The target is a DUF3618 domain-containing protein from Streptomycetaceae, possibly just one domain of it. Its binding site is a helical surface rich in charged residues, and the binder is an antibody Fv.

Target sequence: MVDAVGEAERQVRENALPKARDSARERVPEKEEAALLGALAGLVESIGELAGAVGGRVTNRGTARTYTGAGRRLRSEAGNLRGDEDETAARSR

Starting design: VH: QVQLVQSGAEVKKPGASVKVSCKASGYTFTRYYINWVRQAPGQGLEWMGEISPKYDITYYDEKFQGRVTMTRDTSISTAYMELSRLRSDDTAVYYCARPRGGGDTALEYWGQGTTVTVSS VL: DIQMTQSPSFLSASVGDRVTITCRASQSISNYLAWYQQKPEKAPKRLIYKASTLQSGVPSRFSGSGSGTEFTLTISSLQPEDFATYYCQQSWGDPLTFGQGTKLEIK

Predicted starting complex, target first:
């Protein structure tokens, strides 16, 4: 588990982030913009799920709650990032 | 639209188990956690835990750890909460609920509730 | 656990009155607070989320304010249908916790 989490962090830090900074001089093509932003929201959601799952395996009760609470808030933020998706379908339909 | 429809009232003896169902419709079932909340007669609301229907991952309030099991069946868009070793103070209305999403962590959609009565 | 304390626990008021219910959190919860109305034998109905955002379909006489540890629900002109119990709920921490409730009776 620690190794898997560490690898995910390395991919963001050493791969995704440098590529995002290099391509900051070039505009993302409009047709690809929605997919990229959706992928970013999905990543945030997955990190929230991971935080909750890891928190469920931590022995210290206070630490466990910190991670599960943060996980819920990250899942919520992913929904916020998707704001133009019909996350509020009940209001609209 | 969004609906959460729960199974009917139950009467149980101490020591038994109860399993409440919550059938979801009007949205993509796997997209949102299902939460379970109970309310004893004349009392306030008590959160019990939540389940991710997509990943089958559960988080329980420690007060219920070891007695509660939350499950789901994605083929019929249904979540379940099972409470074991029932005591008289488990007499309550049990609700399933779902958050709105969109950056909101509180619960918006609620089932109609399932009354569970535990008496000797 | 984050404790949510409501006041008053019981309130009696007349139609047309302005009613204020307060909720205090035992630690900062930012704006992660919702208000619910519950009538007898019914599920809770959400009125306010994110401390001050009015739920769609809820009358504008309901409003919420506050952040951090102190929050208020205000009914600007009480109507007969507002007889209910009101709960606040924090969603910042784990577990989710509710206030003990405020029972509002209309004279």
């Amino acid at each position: 588990m620690v190794d898997a989490v560490g690898e995910a962090e390395r991919q963001v830090r050493e791969n995704a982030l440098p590529k995002a900074r290099d391509s900051a001089r070039e505009r993302v093509p409009e047709k690809e913009e929605a997919a990229l932003l959706g992928a970013l929201a999905g990543l945030v959601e997955s990190i929230g799920e991971l935080a909750g799952a890891v928190g469920g395996r931590v022995t210290n009760r206070g630490t466990a709650r910190t991670y599960t609470g943060a996980g819920r808030r990250l899942r919520s933020e992913a929904g916020n990032l998707r704001g133009d998706e019909d996350e509020t379908a009940a209001r609209s339909r | 639209q969004v609906q959460l429809v729960q199974s009917g009232a139950e009467v149980k003896k101490p020591g038994a188990s109860v399993k409440v169902s919550c059938k979801a419709s009007g949205y993509t079932f796997t997209r949102y956690y299902i939460n379970w909340v109970r309310q004893a007669p004349g009392q306030g609301l008590e959160w019990m835990g939540e389940i991710s229907p997509k990943y089958d991952i559960t988080y329980y309030d420690e007060k219920f750890q070891g007695r509660v099991t939350m499950t789901r069946d994605t083929s019929i868009s249904t979540a379940y909460m099972e409470l074991s070793r029932l005591r008289s103070d488990d007499t309550a209305v049990y609700y399933c609920a779902r958050p709105r999403g969109g950056g909101d962590t509180a619960l918006e959609y609620w089932g109609q509730g399932t009354t569970v009565t535990v008496s000797s | 656990d984050i404790q949510m304390t409501q006041s008053p626990s019981f309130l009696s008021a007349s139609v047309g009155d302005r009613v204020t219910i307060t909720c205090r959190a035992s630690q900062s919860i930012s704006n992660y607070l919702a208000w619910y109305q519950q009538k007898p034998e019914k599920a809770p109905k959400r009125l306010i989320y994110k401390a001050s955002t009015l739920q769609s379909g809820v009358p504008s006489r309901f409003s919420g304010s506050g952040s951090g540890t102190e929050f208020t629900l205000t009914i600007s002109s009480l109507q007969p249908e507002d007889f209910a119990t009101y709960y606040c709920q924090q969603s910042w921490g784990d577990p989710l916790t509710f206030g003990q409730g405020t029972k509002l009776e209309i004279k």

Binder residues are marked HC (heavy chain) or LC (light chain), and unmarked residues belong to the target. Numbering is sequential along each chain. All structures and binding changes described here are computational predictions, not observations.

The first variant introduces HC R100Y/A106K and LC S30G/S91G, at positions whose only contact is LC S91 grazing R72. It ranks higher and becomes the working design. In a shifted pose, HC Y100 rests on N80 and G83 and hydrogen-bonds to D84, while HC K106 bonds to S76 and N80. Recruiting these idle positions plausibly helps, although no substitution is tested alone.

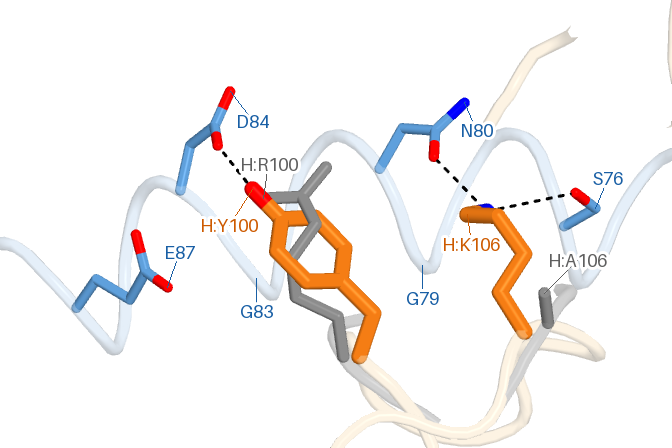
HC R100Y/A106K near S76, N80, G83 and D84, with old side chains gray, new ones orange and target residues blue. Dashes in these pictures mark polar contacts in a single prediction; the discussion ignores those that don't recur across predictions.

HC G102Y and LC Y49V/L96F replace a glycine that skims E45 and R82, a tyrosine that skims N80 and a leucine packed against R72. Predicted binding is weaker. HC Y102 meets E45 and bonds to E49, LC F96 stays on R72, and LC V49 has no steady partner. The contacts do not readily explain the decline.

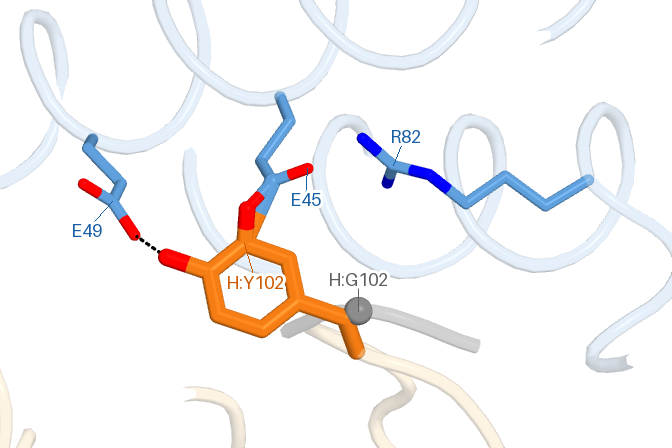
HC G102Y with E45, E49 and R82.

In HC E50Q/D104Y, the original glutamate forms salt bridges with R72 and R75, and the aspartate lies against S76 and G79. The variant ranks lower. HC Y104 packs against both arginines, but HC Q50 offers only a hydrogen bond to R75, so lost charge pairing is a likely cost.

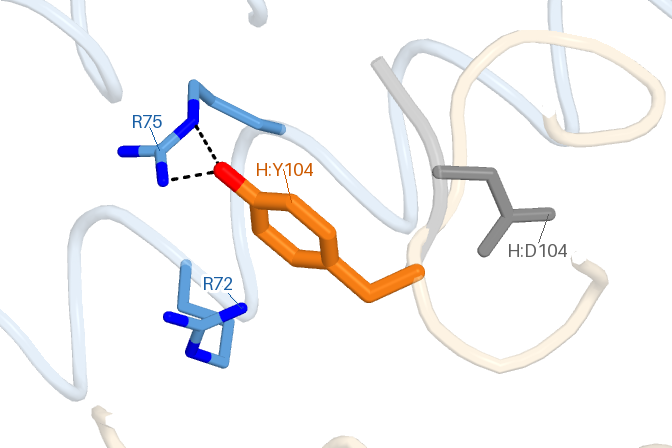
HC D104Y beside R72 and R75.

HC Y100R/T105E/K106S with LC G93D alters the tyrosine on N80, G83 and D84, the threonine on R72, the lysine bonded to S76 and N80, and a glycine near G69 and R72. The combination is predicted to be damaging. The pose shifts and HC E105 pairs with R72, which apparently cannot compensate for HC R100 and HC S106 largely disengaging.

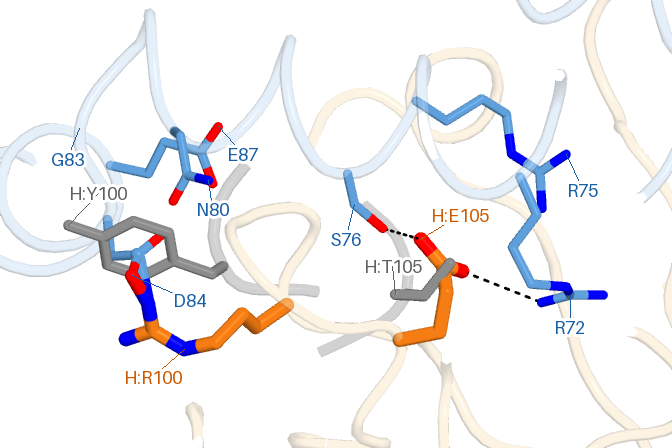
HC Y100R/T105E with R72, S76, N80 and D84.

HC D104N with LC G93D changes the aspartate on S76 and G79 and that same glycine. This variant is predicted to bind more tightly and is carried forward. HC N104 adds a hydrogen bond to N80, and LC D93 now forms a salt bridge with R73. In effect, a negative charge moves to where it has a partner, which may explain the gain.

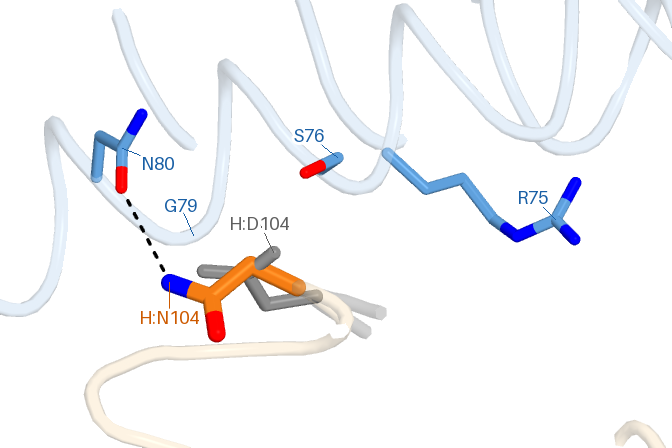
HC D104N with S76, G79 and N80.

HC I57R/N104Y replaces that asparagine and an isoleucine resting on E49. The pair is predicted to be tolerated, ranking about the same, and the working design stands. HC R57 pairs with E49, a benefit perhaps cancelled by its closeness to the positive R75 and by HC Y104 only brushing S76 and N80.

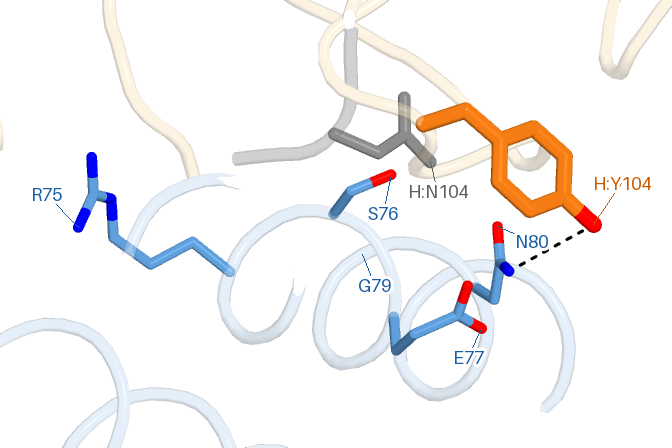
HC N104Y near S76, G79 and N80.

Next, HC N104Y accompanies LC Y32N, exchanging the asparagine bonded to N80 and a tyrosine that lies on R73 and bonds to E77. The variant ranks far lower. No reliable pose emerges, but since HC N104Y is tolerated in the previous combination, suspicion falls on the loss of LC Y32.

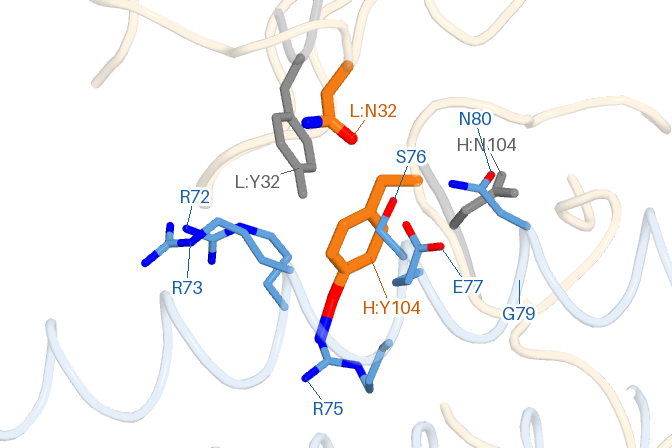
HC N104Y and LC Y32N with R73, E77 and N80.

HC Y59M/G103A with LC Y32F changes a tyrosine packed against and bonded to R75, a glycine whose backbone bonds to R72, and the tyrosine on R73 and E77. It is predicted to bind more weakly. HC A103 reaches E45 and R75, but HC M59 leaves R75 and LC F32 cannot bond to E77, suggesting that the tyrosine hydroxyls are useful.

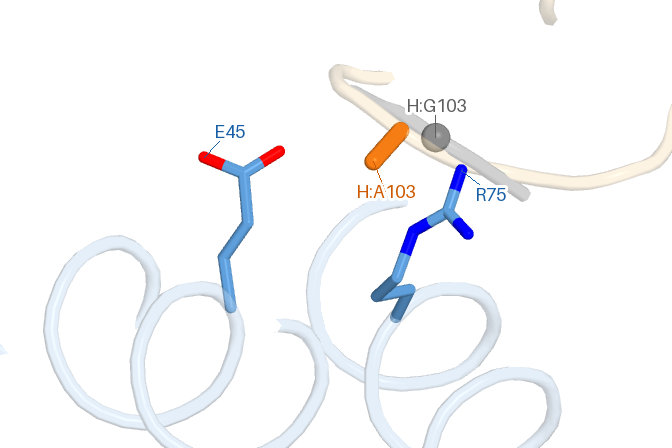
HC G103A with E45 and R75.

LC Y32F recurs with HC Y32V/Y100T/G103R, where the old HC residues respectively bond to D86, engage N80, G83 and D84, and make the backbone bond to R72. The set is predicted to be severely damaging. The pose is too uncertain to interpret, though removing several interface tyrosines together is a plausible cause.

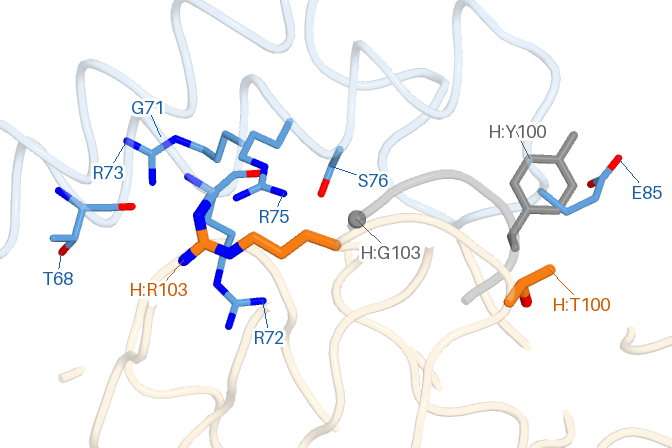
HC Y100T/G103R with R72, R75, S76 and E85.

HC Y100V/G102R exchanges the tyrosine on N80, G83 and D84 and a glycine loosely touching E45, G79 and R82. The result ranks lower. HC V100 makes no steady contact, probably being too short, while HC R102 packs against E45 and R82 at the risk of repelling the latter.

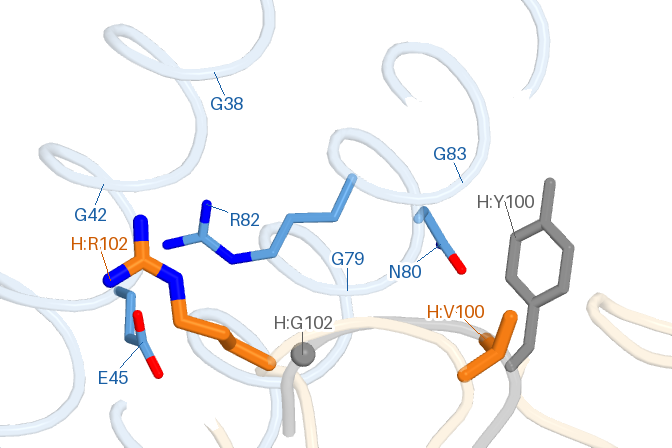
HC Y100V/G102R with E45, N80, R82 and G83.

HC Y59D/G103H with LC W92Y alters the tyrosine on R75, the glycine bonded to R72 and a tryptophan on R73. Binding is predicted to be much weaker. LC Y92 preserves the R73 contacts and HC H103 finds G79 and N80, but HC D59 fails to pair with R75. Losing the ring against that arginine may contribute.

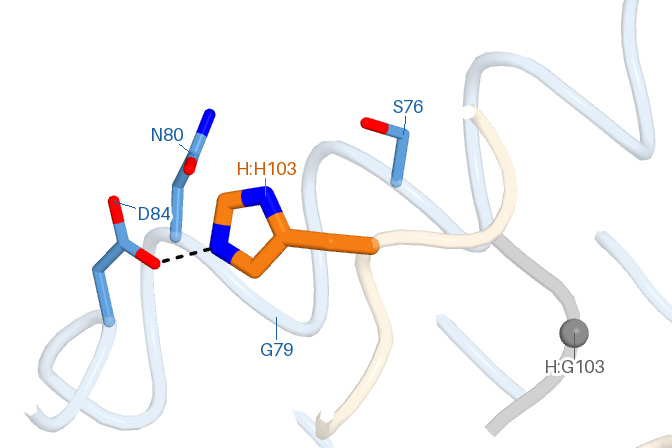
HC G103H near G79 and N80.

HC Y32H/G101L/N104Q and LC W92D replace the tyrosine bonded to D86, a glycine near G79 and G83, the asparagine bonded to N80 and the tryptophan on R73. This variant ranks far lower. HC H32 keeps its bond, HC L101 meets G83 and LC D92 pairs with R73, yet HC Q104 and HC Y100 both loosen. A salt bridge may also be a poor replacement for aromatic packing here.

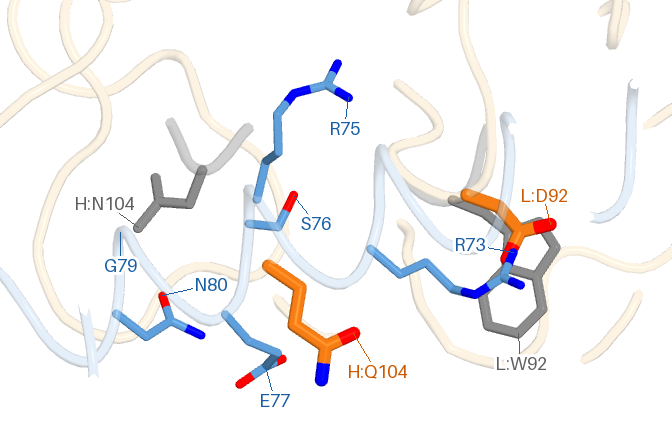
LC W92D and HC N104Q with R73, S76 and N80.

HC P53L/P99T with LC W92F changes two prolines without steady target contacts, along with the tryptophan on R73. Predicted to be advantageous, it becomes the working design. LC F92 retains the packing and backbone bond to R73, and neither new HC residue engages the target, but HC K54 and HC Y55 gain contacts with E45. Removing the prolines may let the loops settle differently, though their share cannot be separated.

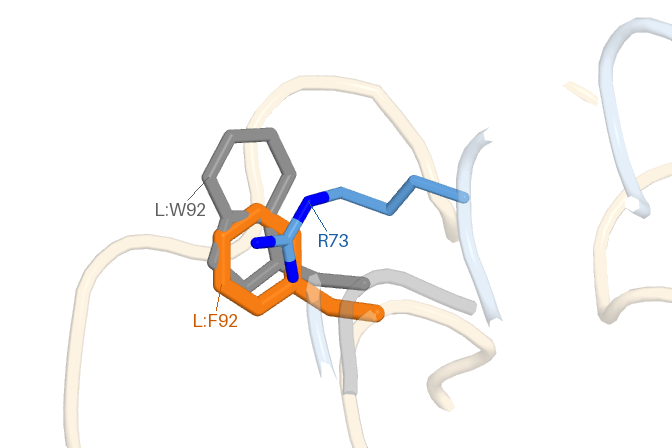
LC W92F beside R73.

HC G103A/N104G and LC D93E/D94Q alter a glycine now bonded to S76, an asparagine now only brushing S76 and N80, and the aspartates paired with R73 and R72. The variant is predicted to bind far more weakly. Without a dependable pose, disruption of those salt bridges remains a conjecture.

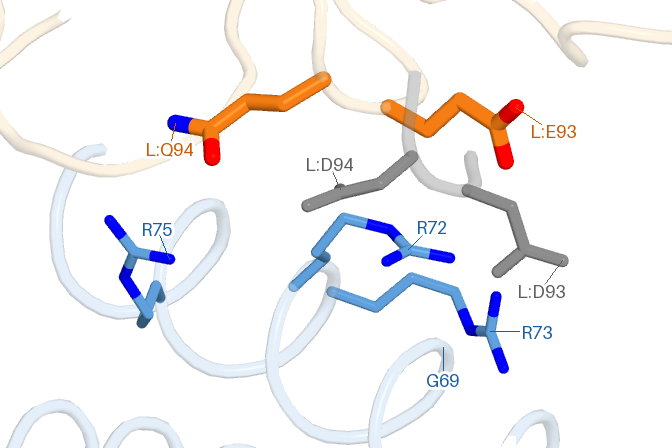
LC D93E/D94Q with R72, R73 and R75.

HC T105G with LC F92Y/D94E replaces the threonine now on S76 and G79, the phenylalanine on R73 and the aspartate paired with R72. It ranks lower. LC Y92 holds R73 and LC E94 bridges R72 and R75, but HC G105 loses contact, so the missing threonine packing may outweigh the added pairing.

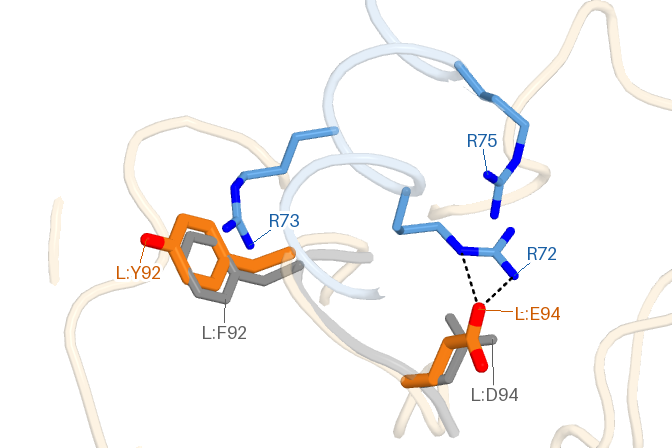
LC F92Y/D94E with R72, R73 and R75.

HC Y100R/T105E/K106S returns with LC F92W. Here the tyrosine covers G79, R82 and G83 and bonds to D86, the threonine lies on S76 and G79, the lysine pairs with E87 and the phenylalanine rests on R73. The change is predicted to be strongly damaging. The pose shifts as HC E105 bridges R72 and R75, HC R100 moves to D84 and E85, and HC S106 disengages, while LC W92 keeps R73. Again, extra arginine pairing seems unable to replace the tyrosine and lysine contacts.

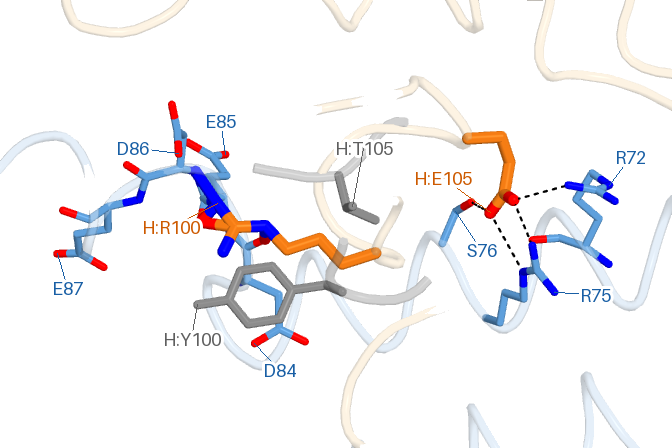
HC Y100R/T105E with R72, R75, D84 and E85.

HC N104G with LC G91S changes residues in glancing contact, the former with S76 and N80 and the latter with R72 and S76. The pair ranks lower. HC G104 bonds to N80 through its backbone, LC S91 grazes R72, and the links from HC K54 to E45 and HC G102 to R72 disappear. An indirect effect on loop shape is possible.

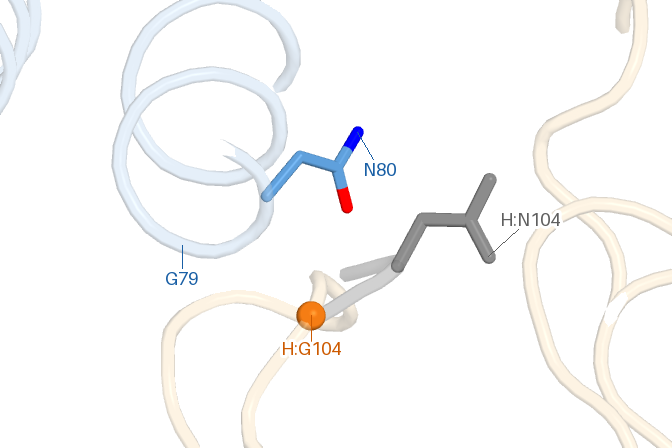
HC N104G with G79 and N80.

The best design therefore carries HC P53L/P99T/R100Y/D104N/A106K and LC S30G/S91G/W92F/G93D. It ranks far higher than the start, with a confidently predicted interface.

Final design: VH: QVQLVQSGAEVKKPGASVKVSCKASGYTFTRYYINWVRQAPGQGLEWMGEISLKYDITYYDEKFQGRVTMTRDTSISTAYMELSRLRSDDTAVYYCARTYGGGNTKLEYWGQGTTVTVSS VL: DIQMTQSPSFLSASVGDRVTITCRASQSIGNYLAWYQQKPEKAPKRLIYKASTLQSGVPSRFSGSGSGTEFTLTISSLQPEDFATYYCQQGFDDPLTFGQGTKLEIK

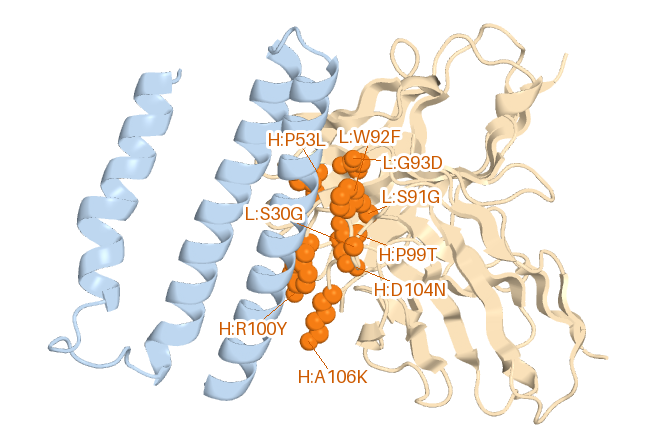
The final complex, with the target pale blue, the binder pale orange and side chains that differ from the start as orange spheres.

Against this target, the predictions favor surrounding R72, R73 and R75 with both acids and aromatic rings. HC E50, LC D93 and LC D94 supply the charges, while HC Y33, HC Y59, LC Y32 and LC F92 lie against the arginines, the tyrosines also bonding to E45, E49 or E77. Along the stretch from S76 to E87, they favor tyrosine at HC 100 over the glycine-rich surface, asparagine at HC 104, threonine at HC 105 and lysine at HC 106. They disfavor variants that remove interface tyrosines, neutralize the paired acids, enlarge the glycines at HC 101 to 103, or trade established packing for another salt bridge. Because the substitutions come in groups, these preferences are firmer for combinations than for any single residue.